# A nanobody against a Salibacterium phage tail-collar fibre protein

A phenylalanine, set among the valines and isoleucines of neighbouring strands, marked the site studied on this Salibacterium phage tail-collar fibre protein, of which the sequence may be one domain. Nothing was tested at the bench, and all structures and outcomes came from computation.

Target: MAVKKAVTITRRTKSAEASAGVDTLTAIAQVGWGDGGHDSSTGDVNDPDPDGTQAAGEFLVKDIENVTVNGTNAVIEVVLSADEGNGRNISSVALYDEDADPVVFVNFSPKGKDSDTIIEIDLTEEH

Starting nanobody: QVQLQESGGGLVQAGGSLRLSCKASGITSGILEMTWYRQAPGKERELVALIILSFLTETVDSVKGRFTISRDNVQNTVYLEMNNLKPEDTAVYYCNAWNLLTLERYWGQGTQVTVSS

Predicted complex (target, then binder):
């Protein structure tokens, strides 16, 4: 498969606590970018580790930026910019909540990054 | 609390094209994976294509090169572009959304695609 994901054990625990009324789930606040989501010799996508703390081969963590509001919805952009990650084969992403806890890890087939390219994640959030 | 509405199905001749749409409404925060499934009469429901984080896509081998999944985040709509359709593509196509933050999963009602020879 070209894409593999795992919801973290930490997020699953927080979801159970929220359902029990012990605490509340917080929103996504940061994205981690990595180049370790693939086997460098075969190109195969590695299984994400649901017990992990960061994206495989994480080299950059960015705050959410560029929020656009459209009616009751917000479109949130997180961009690996032209100056970031150059020379790497991007193959992993992590989402972190407002407590800096990992939520989900996504590994994927490597995408070569250079200064002529950007990679964008767009999220829609209804309010 | 999330509703998925498929559209775009219909009757088409073999070799033709259709574009399915799946619009998500309600509280859609955390919907990070959206998937098209299909079910032909007498068959198990099967994965067709998925999209994760708005840009990571995969299609099954039987439709690779013919079907393309994409997402419009502003309209909160996922599309399945189906080209070079074959009679074996005849099925009810279902949209699925998975909230990876809450672990909730939502299904649409399905849209019929019929490909005549």
């Amino acid at each position: 498969m070209a894409v593999k994901k795992a919801v973290t054990i930490t997020r699953r625990t927080k979801s159970a606590e929220a359902s029990a009324g012990v605490d509340t789930l917080t929103a996504i606040a940061q994205v981690g970018w990595g180049d370790g989501g693939h086997d460098s010799s075969t190109g195969d996508v590695n299984d994400p580790d649901p017990d992990g703390t960061q994206a495989a081969g994480e080299f950059l963590v960015k705050d959410i930026e560029n929020v656009t509001v459209n009616g009751t919805n917000a479109v949130i952009e997180v961009v690996l910019s032209a100056d970031e990650g150059n020379g790497r084969n991007i193959s992993s992403v992590a989402l972190y909540d407002e407590d800096a806890d990992p939520v989900v890890f996504v590994n994927f087939s490597p995408k070569g990054k250079d200064s002529d390219t950007i990679i964008e994640i767009d999220l829609t959030e209804e309010h | 609390q999330v509703q998925l509405q498929e559209s775009g199905g219909g009757l088409v001749q073999a070799g033709g094209s259709l574009r399915l749409s799946c619009k998500a409404s309600g509280i859609t925060s955390g919907i990070l994976e959206m998937t098209w499934y299909r079910q032909a009469p007498g068959k198990e429901r099967e994965l067709v294509a998925l999209i994760i984080l708005s840009f990571l896509t995969e299609t099954v081998d039987s439709v690779k090169g013919r079907f393309t999944i994409s997402r419009d985040n502003v309209q909160n709509t996922v599309y399945l572009e189906m080209n070079n359709l074959k009679p074996e593509d005849t099925a009810v196509y279902y949209c699925n959304a998975w909230n990876l933050l809450t672990l909730e999963r939502y299904w649409g009602q399905g849209t019929q695609v019929t490909v005549s020879s």

Residues were numbered sequentially along each chain, without an antibody numbering scheme. That phenylalanine, target F108, met the binder's CDR2. CDR1 lay near target E125, and CDR3 reached target K5, V7 and V103. Each mutant was made from the best design so far, the parent sequence, and compared with it.

## 1. I27L/S29D/G30L

I27L/S29D/G30L, all in CDR1, was predicted to bind better and became the parent sequence. L27 only grazed target E126, as isoleucine had. D29 kept serine's contact with target E125 and added a hydrogen bond to the E126 backbone. Where glycine had made no steady contact, L30 rested against target I28 and E125 and formed a backbone hydrogen bond with T124. Closer attachment to this strand probably helped, though no single substitution could be credited.

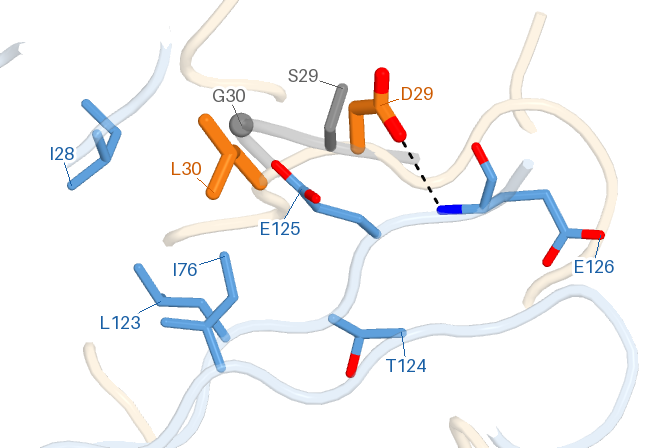
S29D and G30L near target I28, T124, E125 and E126, with old side chains gray, new ones orange and target residues blue. Only one of the repeated predictions is pictured each time, with dashes for its possible hydrogen bonds; the text follows the consensus of the predictions, so the two can differ.

## 2. D29N/E33R/L53N

D29N/E33R/L53N ranked far worse and could not be placed reliably on the target. In the parent sequence, D29 bonded to the target E126 backbone, E33 formed a salt bridge with target K5, and CDR2's L53 lay against target V93, V106 and I121. Arginine would repel the lysine, and asparagine would put a polar amide among hydrocarbons. Either could have been costly.

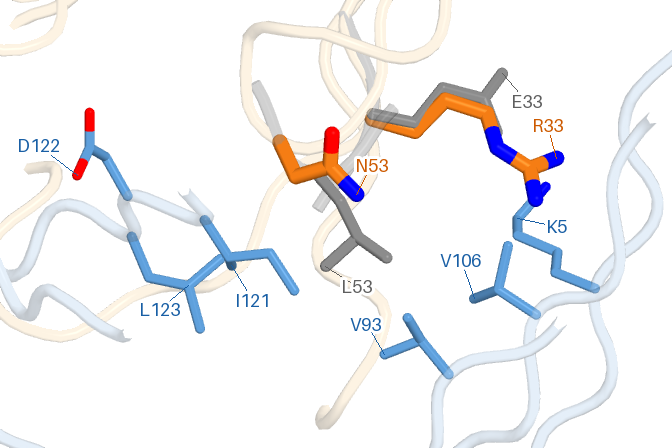
L53N and E33R overlaid on the earlier pose, near target K5, V93, V106 and I121.

## 3. I52L

I52L in CDR2 left computed binding about level and was not kept. Isoleucine had touched target V3, whereas leucine touched K5 and V106. The backbone bonds from binder D29 and L30 disappeared, and binder L100 traded target V104 for I28. Either isomer seemed to suit this mostly nonpolar spot.

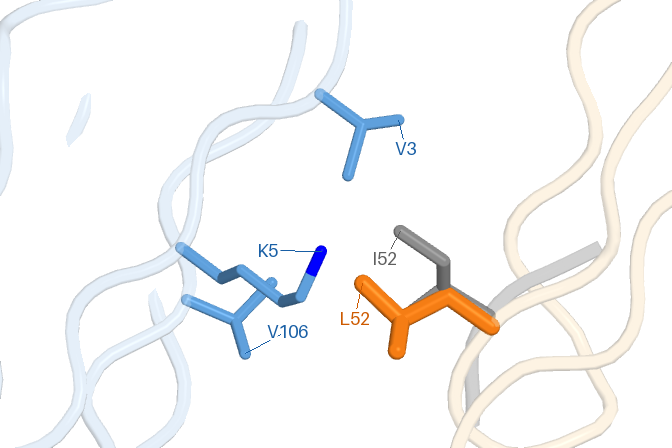
I52L beside target V3, K5 and V106.

## 4. L101K

L101K in CDR3 was computed to be favorable and joined the parent sequence. Leucine had only brushed target R11, and lysine just as lightly brushed R11 and L25, so the contacts did not explain the gain. A charged side chain may simply have suited an exposed position on a binder facing an acidic protein.

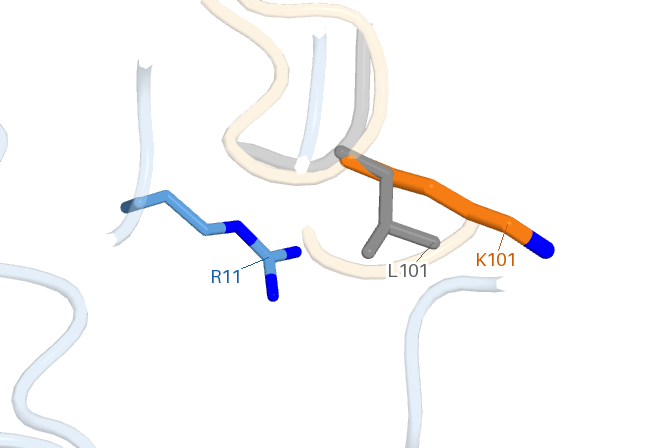
L101K near target R11.

## 5. L30Q/F55K/W98F

L30Q/F55K/W98F was far inferior by the score, with no dependable docking. L30 had covered target I28, and CDR3's W98 had covered target K5 and V7. CDR2's F55 had nestled among target F108, K111, I119 and I121. A lysine there would bring charge into a largely oily patch beside another lysine, making F55K a plausible but unproven cause.

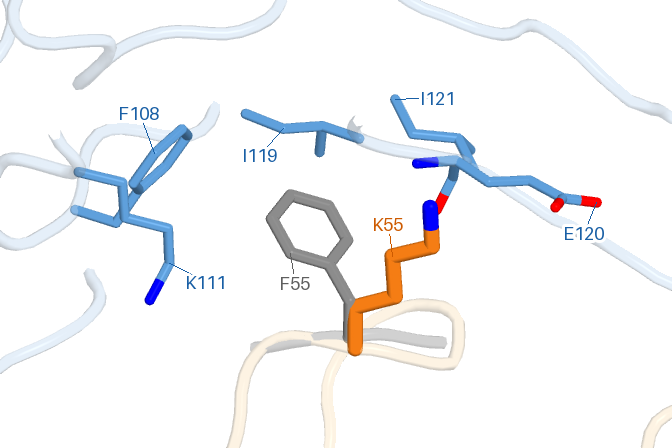
F55K overlaid on the earlier pose, among target F108, K111, I119 and I121.

## 6. L30G/L32I/W98R

With L30G/L32I/W98R, computed binding went down sharply and the arrangement of the complex became uncertain. Glycine removed the side chain that had reached target I28. Isoleucine moved the branch point of L32, a CDR1 residue fitted against target V104 and L123. Arginine replaced the ring lying over target K5 and V7 with a positive charge, which K5 would probably repel.

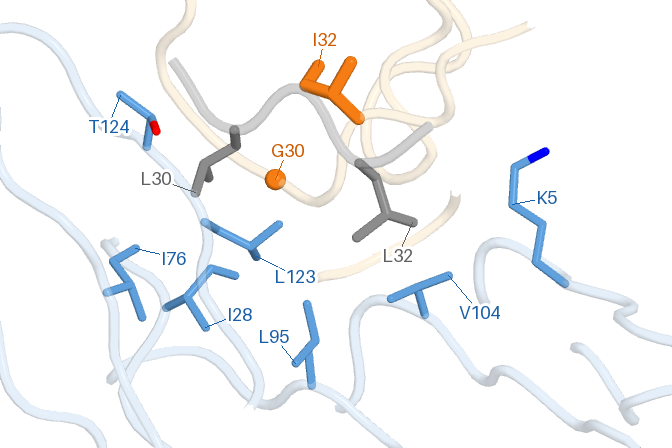
L30G and L32I overlaid on the earlier pose, near target I28, V104, L123 and T124.

## 7. D29G/S54T/L56P

D29G/S54T/L56P was predicted to bind much worse. G29 lacked aspartate's contacts with target E125 and E126 and only skimmed T124. In CDR2, S54 had hydrogen-bonded to the target D122 backbone, but threonine merely grazed E120. Proline kept none of L56's contact with target V3 and F108. Binder L30 also lost its hold on target I28 and T124. A branched residue and a rigid proline on either side of F55 may have distorted CDR2.

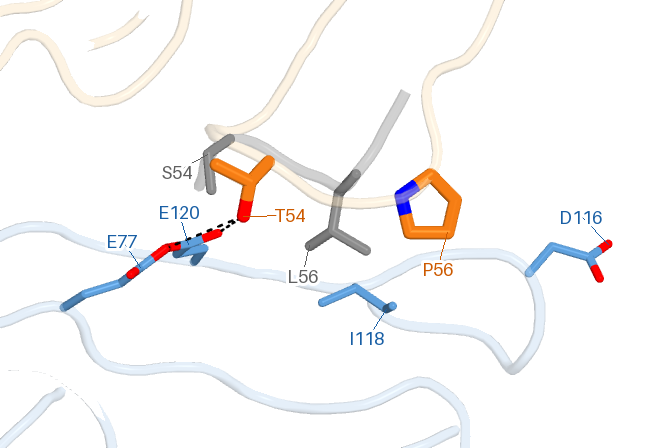
S54T and L56P, with the old binder overlaid on the new pose, near target E77, D116, I118 and E120.

## 8. I31S/L32M/L100E

I31S/L32M/L100E was computed to be strongly unfavorable and yielded no trustworthy complex. CDR1's I31 had hardly met target L123, while L32 had pressed against V104 and L123. CDR3's L100 had covered target V103 and V104. Burying a glutamate against two valines seemed the likeliest liability, although the more flexible methionine might also have fitted poorly.

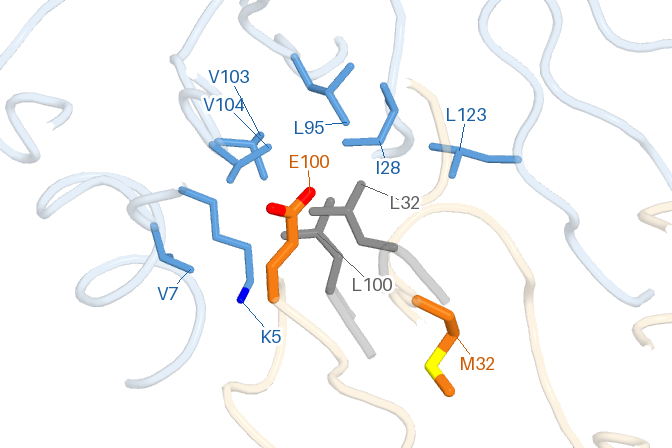
L100E and L32M overlaid on the earlier pose, near target V103, V104 and L123.

## 9. L30R/L32I/F55L

L30R/L32I/F55L ranked far worse, and the nanobody docked differently. R30 left target I28 and T124 for T72 and A74, bonding to the T72 backbone. I32 lost leucine's contacts with target V104 and L123. L55 abandoned the target F108 patch for T124 and E125. Changing three hydrophobic contacts together apparently removed what had held the original orientation.

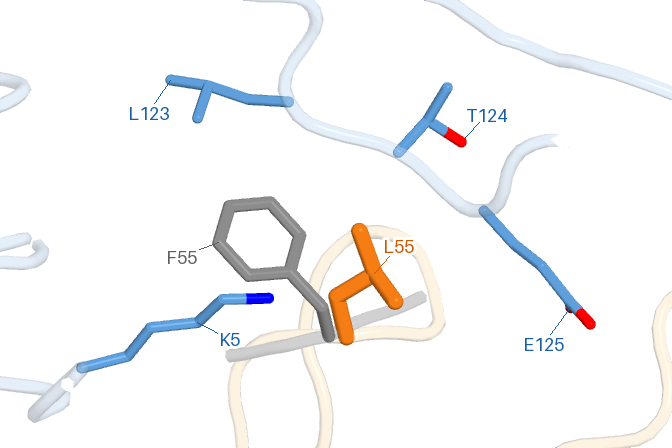
F55L, with the old binder overlaid on the new pose, near target K5, L123, T124 and E125.

## 10. I31T/L56V/N99G

I31T/L56V/N99G was superior by the score and became the parent sequence. Isoleucine had scarcely reached target L123, but T31 formed a backbone hydrogen bond with target T124, taking over from L30. V56 preserved leucine's contacts with target V3 and F108, and CDR3 position 99 had no steady contact before or after.

The backbones of binder G26, L27 and D29 also gained bonds to target E126, while L30 lost target I28 and I52 lost target V3. Better alignment of CDR1 along the target strand was a reasonable explanation, but the responsible substitution was not isolated.

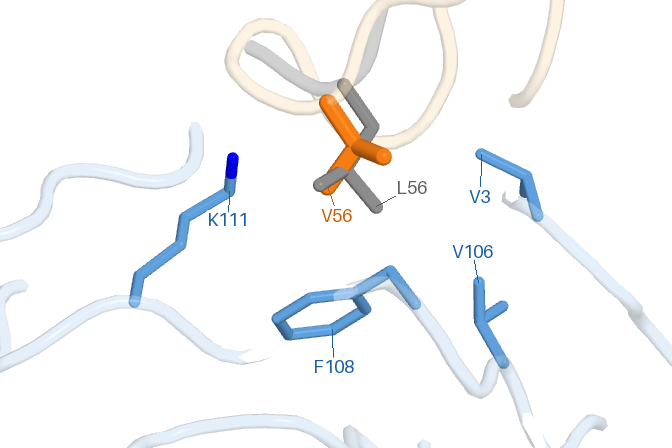
L56V beside target V3, V106, F108 and K111.

## 11. D29G/T31I/W98F

D29G/T31I/W98F ranked about the same and was not adopted. G29 lost the backbone bond to target E126, but I31 kept the one to T124, which therefore did not require threonine. F98 covered target K5 and V7 as tryptophan had. Binder L27's bond to target E126 was lost, as was a salt bridge that K101 had by then formed with target E125. New contacts from binder L30, L32 and L53 to target I28, K5 and L95, respectively, may have compensated.

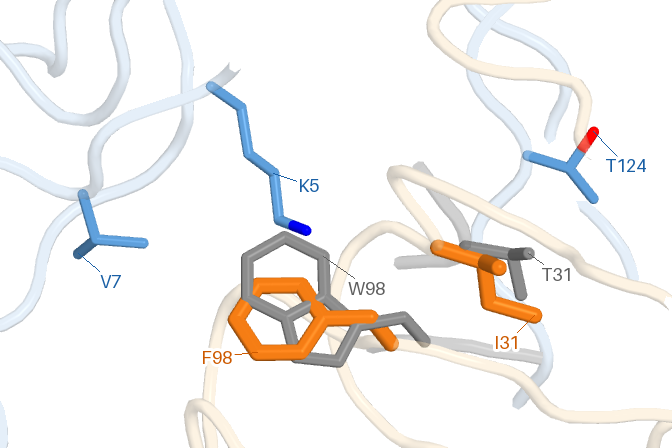
W98F and T31I near target K5, V7 and T124.

## 12. T28M/E33L/S54Q

Computed binding fell steeply with T28M/E33L/S54Q, and no reliable binding mode emerged. CDR1's T28 had been peripheral, near target E126 and H127. Leucine could not replace E33's salt bridge with target K5. Glutamine was probably too long to reproduce S54's close hydrogen bonds to the target backbone at E120 and D122.

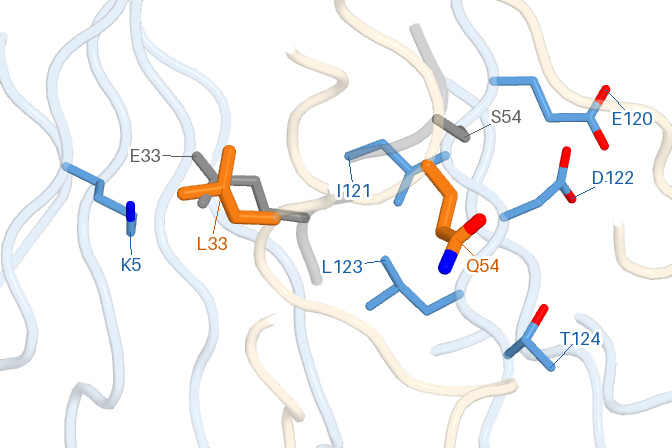
S54Q and E33L overlaid on the earlier pose, near target K5, E120 and D122.

## 13. G26A/E33K/E58D

G26A/E33K/E58D was predicted to bind far worse, with its position on the target unresolved. Alanine could have restricted the backbone through which G26 bonded to target E126. Aspartate shortened the CDR2 side chain lying against target M1 and A2. E33K set a like charge opposite target K5. Every replacement of E33 accompanied a large loss, though always alongside other substitutions.

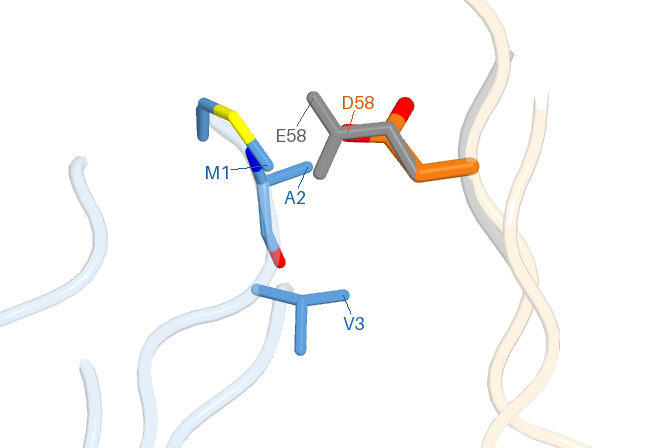
E58D overlaid on the earlier pose, beside target M1, A2 and V3.

## 14. L27Y/D29N/V56Y

L27Y/D29N/V56Y was computed to be roughly neutral, so the parent sequence stayed. Y27 leaned on target E126 in place of leucine's backbone bond, and N29 kept aspartate's backbone bond to that residue. Y56 retained target V3 and F108, reached K111 and hydrogen-bonded to the S109 backbone. Meanwhile, binder F55 lost target K111, and binder N76 gained a bond to target E126 as G26 lost one. Position 56 evidently had room for a ring, but gains and losses seemed to cancel.

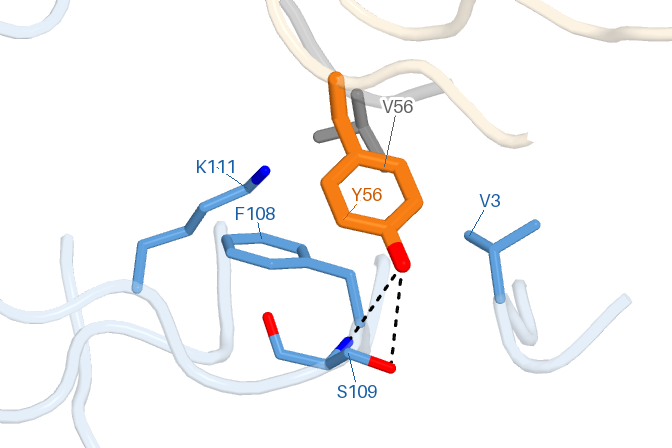
V56Y beside target V3, F108, S109 and K111.

## 15. I52F

I52F ranked worse and was dropped. Phenylalanine added target V3 to the K5 and V106 contacts that isoleucine made in this parent sequence. However, binder L53 lost target V106 and binder L100 lost target V104. Since leucine had been tolerated, the larger ring probably wedged neighbouring hydrophobic contacts apart.

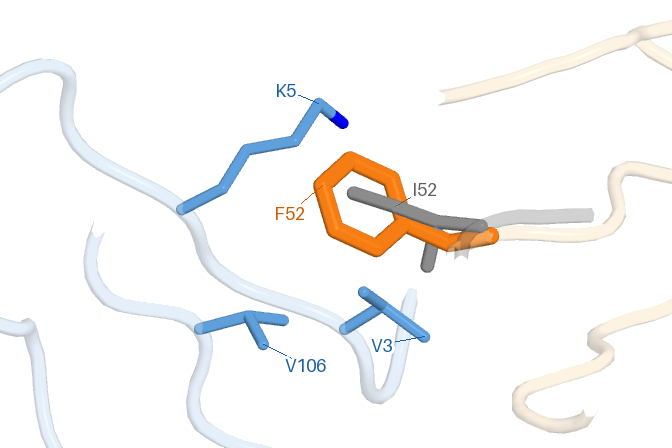
I52F beside target V3, K5 and V106.

## 16. D29R

D29R alone sent computed binding far down, even though arginine might have been expected to suit the nearby target glutamates. The backbone bond to target E126 survived. Binder L27 lost its bond to E126, and binder L30 exchanged target E125 for I28. These modest shifts did not explain so large a loss. Because glycine and asparagine had appeared in neutral mutants, arginine's bulk or positive charge was a likelier cause than the missing acid.

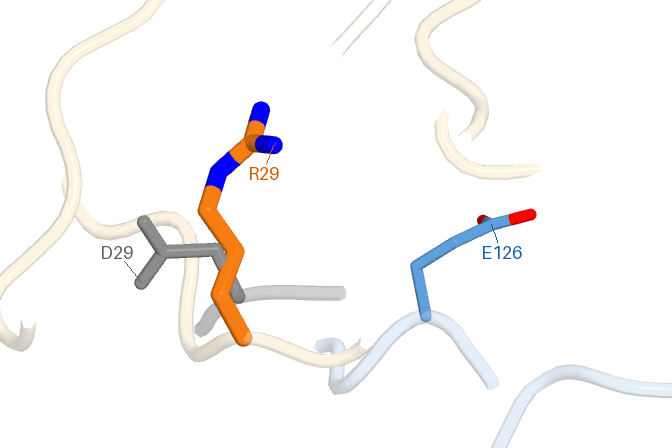
D29R beside target E126.

## 17. L32Y/K101R/L103W

L32Y/K101R/L103W was computed to be very unfavorable and gave no credible docking. Arginine could in principle have kept K101's salt bridge with target E125. Tyrosine, however, needed more room than L32 had occupied against target V104 and L123, and tryptophan enlarged the CDR3 contact with target V7. Crowding was a plausible cause.

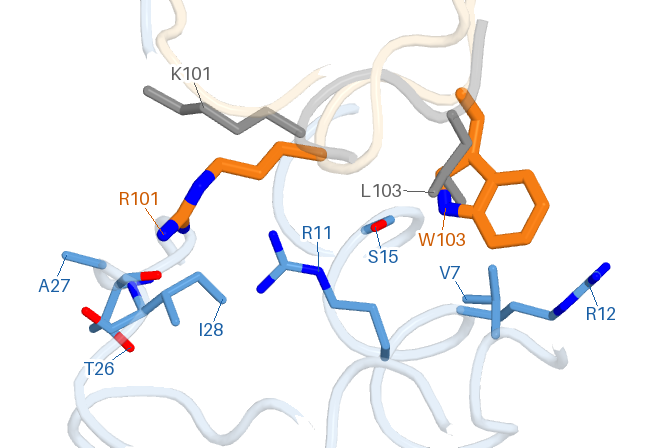
L103W and K101R overlaid on the earlier pose, near target V7, R11, R12 and I28.

## 18. L27I/I52D/L100Y

L27I/I52D/L100Y was much inferior by the score, and its placement was uncertain. Position 27, whose backbone had bonded to target E126, returned to its starting residue. Aspartate at 52 might have attracted target K5, but it also put charge against V106. Tyrosine may have been too large for L100's place on target V103 and V104.

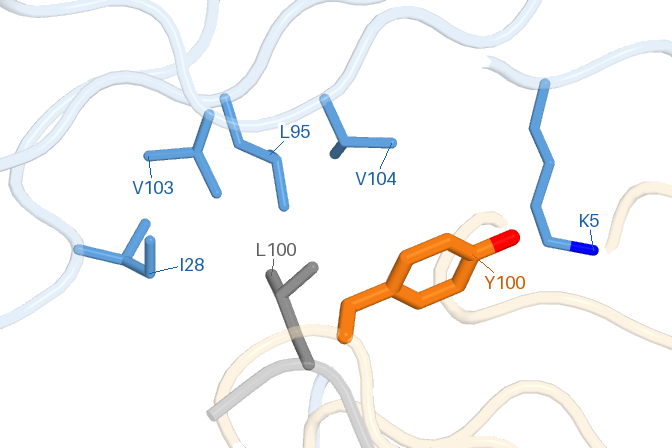
L100Y overlaid on the earlier pose, near target I28, L95, V103 and V104.

## The best design and what the target favors

The best design was mutant 10, carrying I27L/S29D/G30L/I31T/L56V/N99G/L101K. It was predicted to bind far better than the starting nanobody, and its interface was modelled with confidence.

Final sequence: QVQLQESGGGLVQAGGSLRLSCKASGLTDLTLEMTWYRQAPGKERELVALIILSFVTETVDSVKGRFTISRDNVQNTVYLEMNNLKPEDTAVYYCNAWGLKTLERYWGQGTQVTVSS

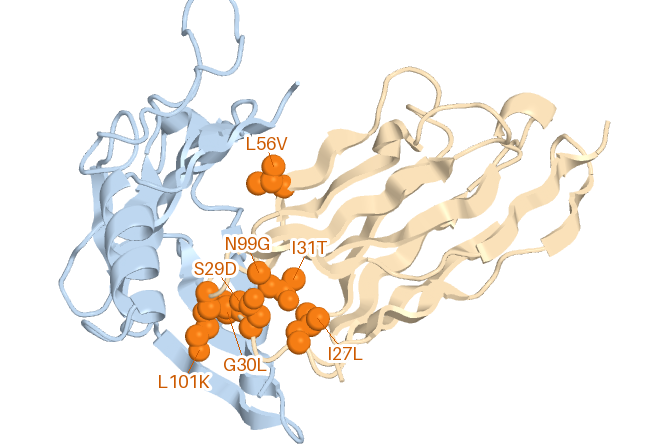
The final complex, with the target pale blue, the binder pale orange and side chains differing from the start as orange spheres.

The predictions favored well-fitted hydrophobic side chains across the target's strands. Binder F55 met target F108, I119 and I121, L53 met V93, V106 and I121, L32 met V104 and L123, and L100 met V103 and V104. Binder L30 lay along target L123 and E125. Position 52 suited isoleucine or leucine, position 56 accepted leucine, valine or tyrosine, and position 98 accepted tryptophan or phenylalanine over target K5 and V7.

Around that core, the predictions favored CDR1 backbone bonds to target T124 and E126, a small serine at 54 bonding to the target E120 and D122 backbone, glutamate at 33 opposite target K5, and lysine at 101.

Single substitutions argued directly against arginine at 29 and phenylalanine at 52. Combined substitutions suggested, less firmly, avoiding charged or polar groups in the hydrophobic core, positive charge at 33 or 98, proline at 56, and any replacement of L32.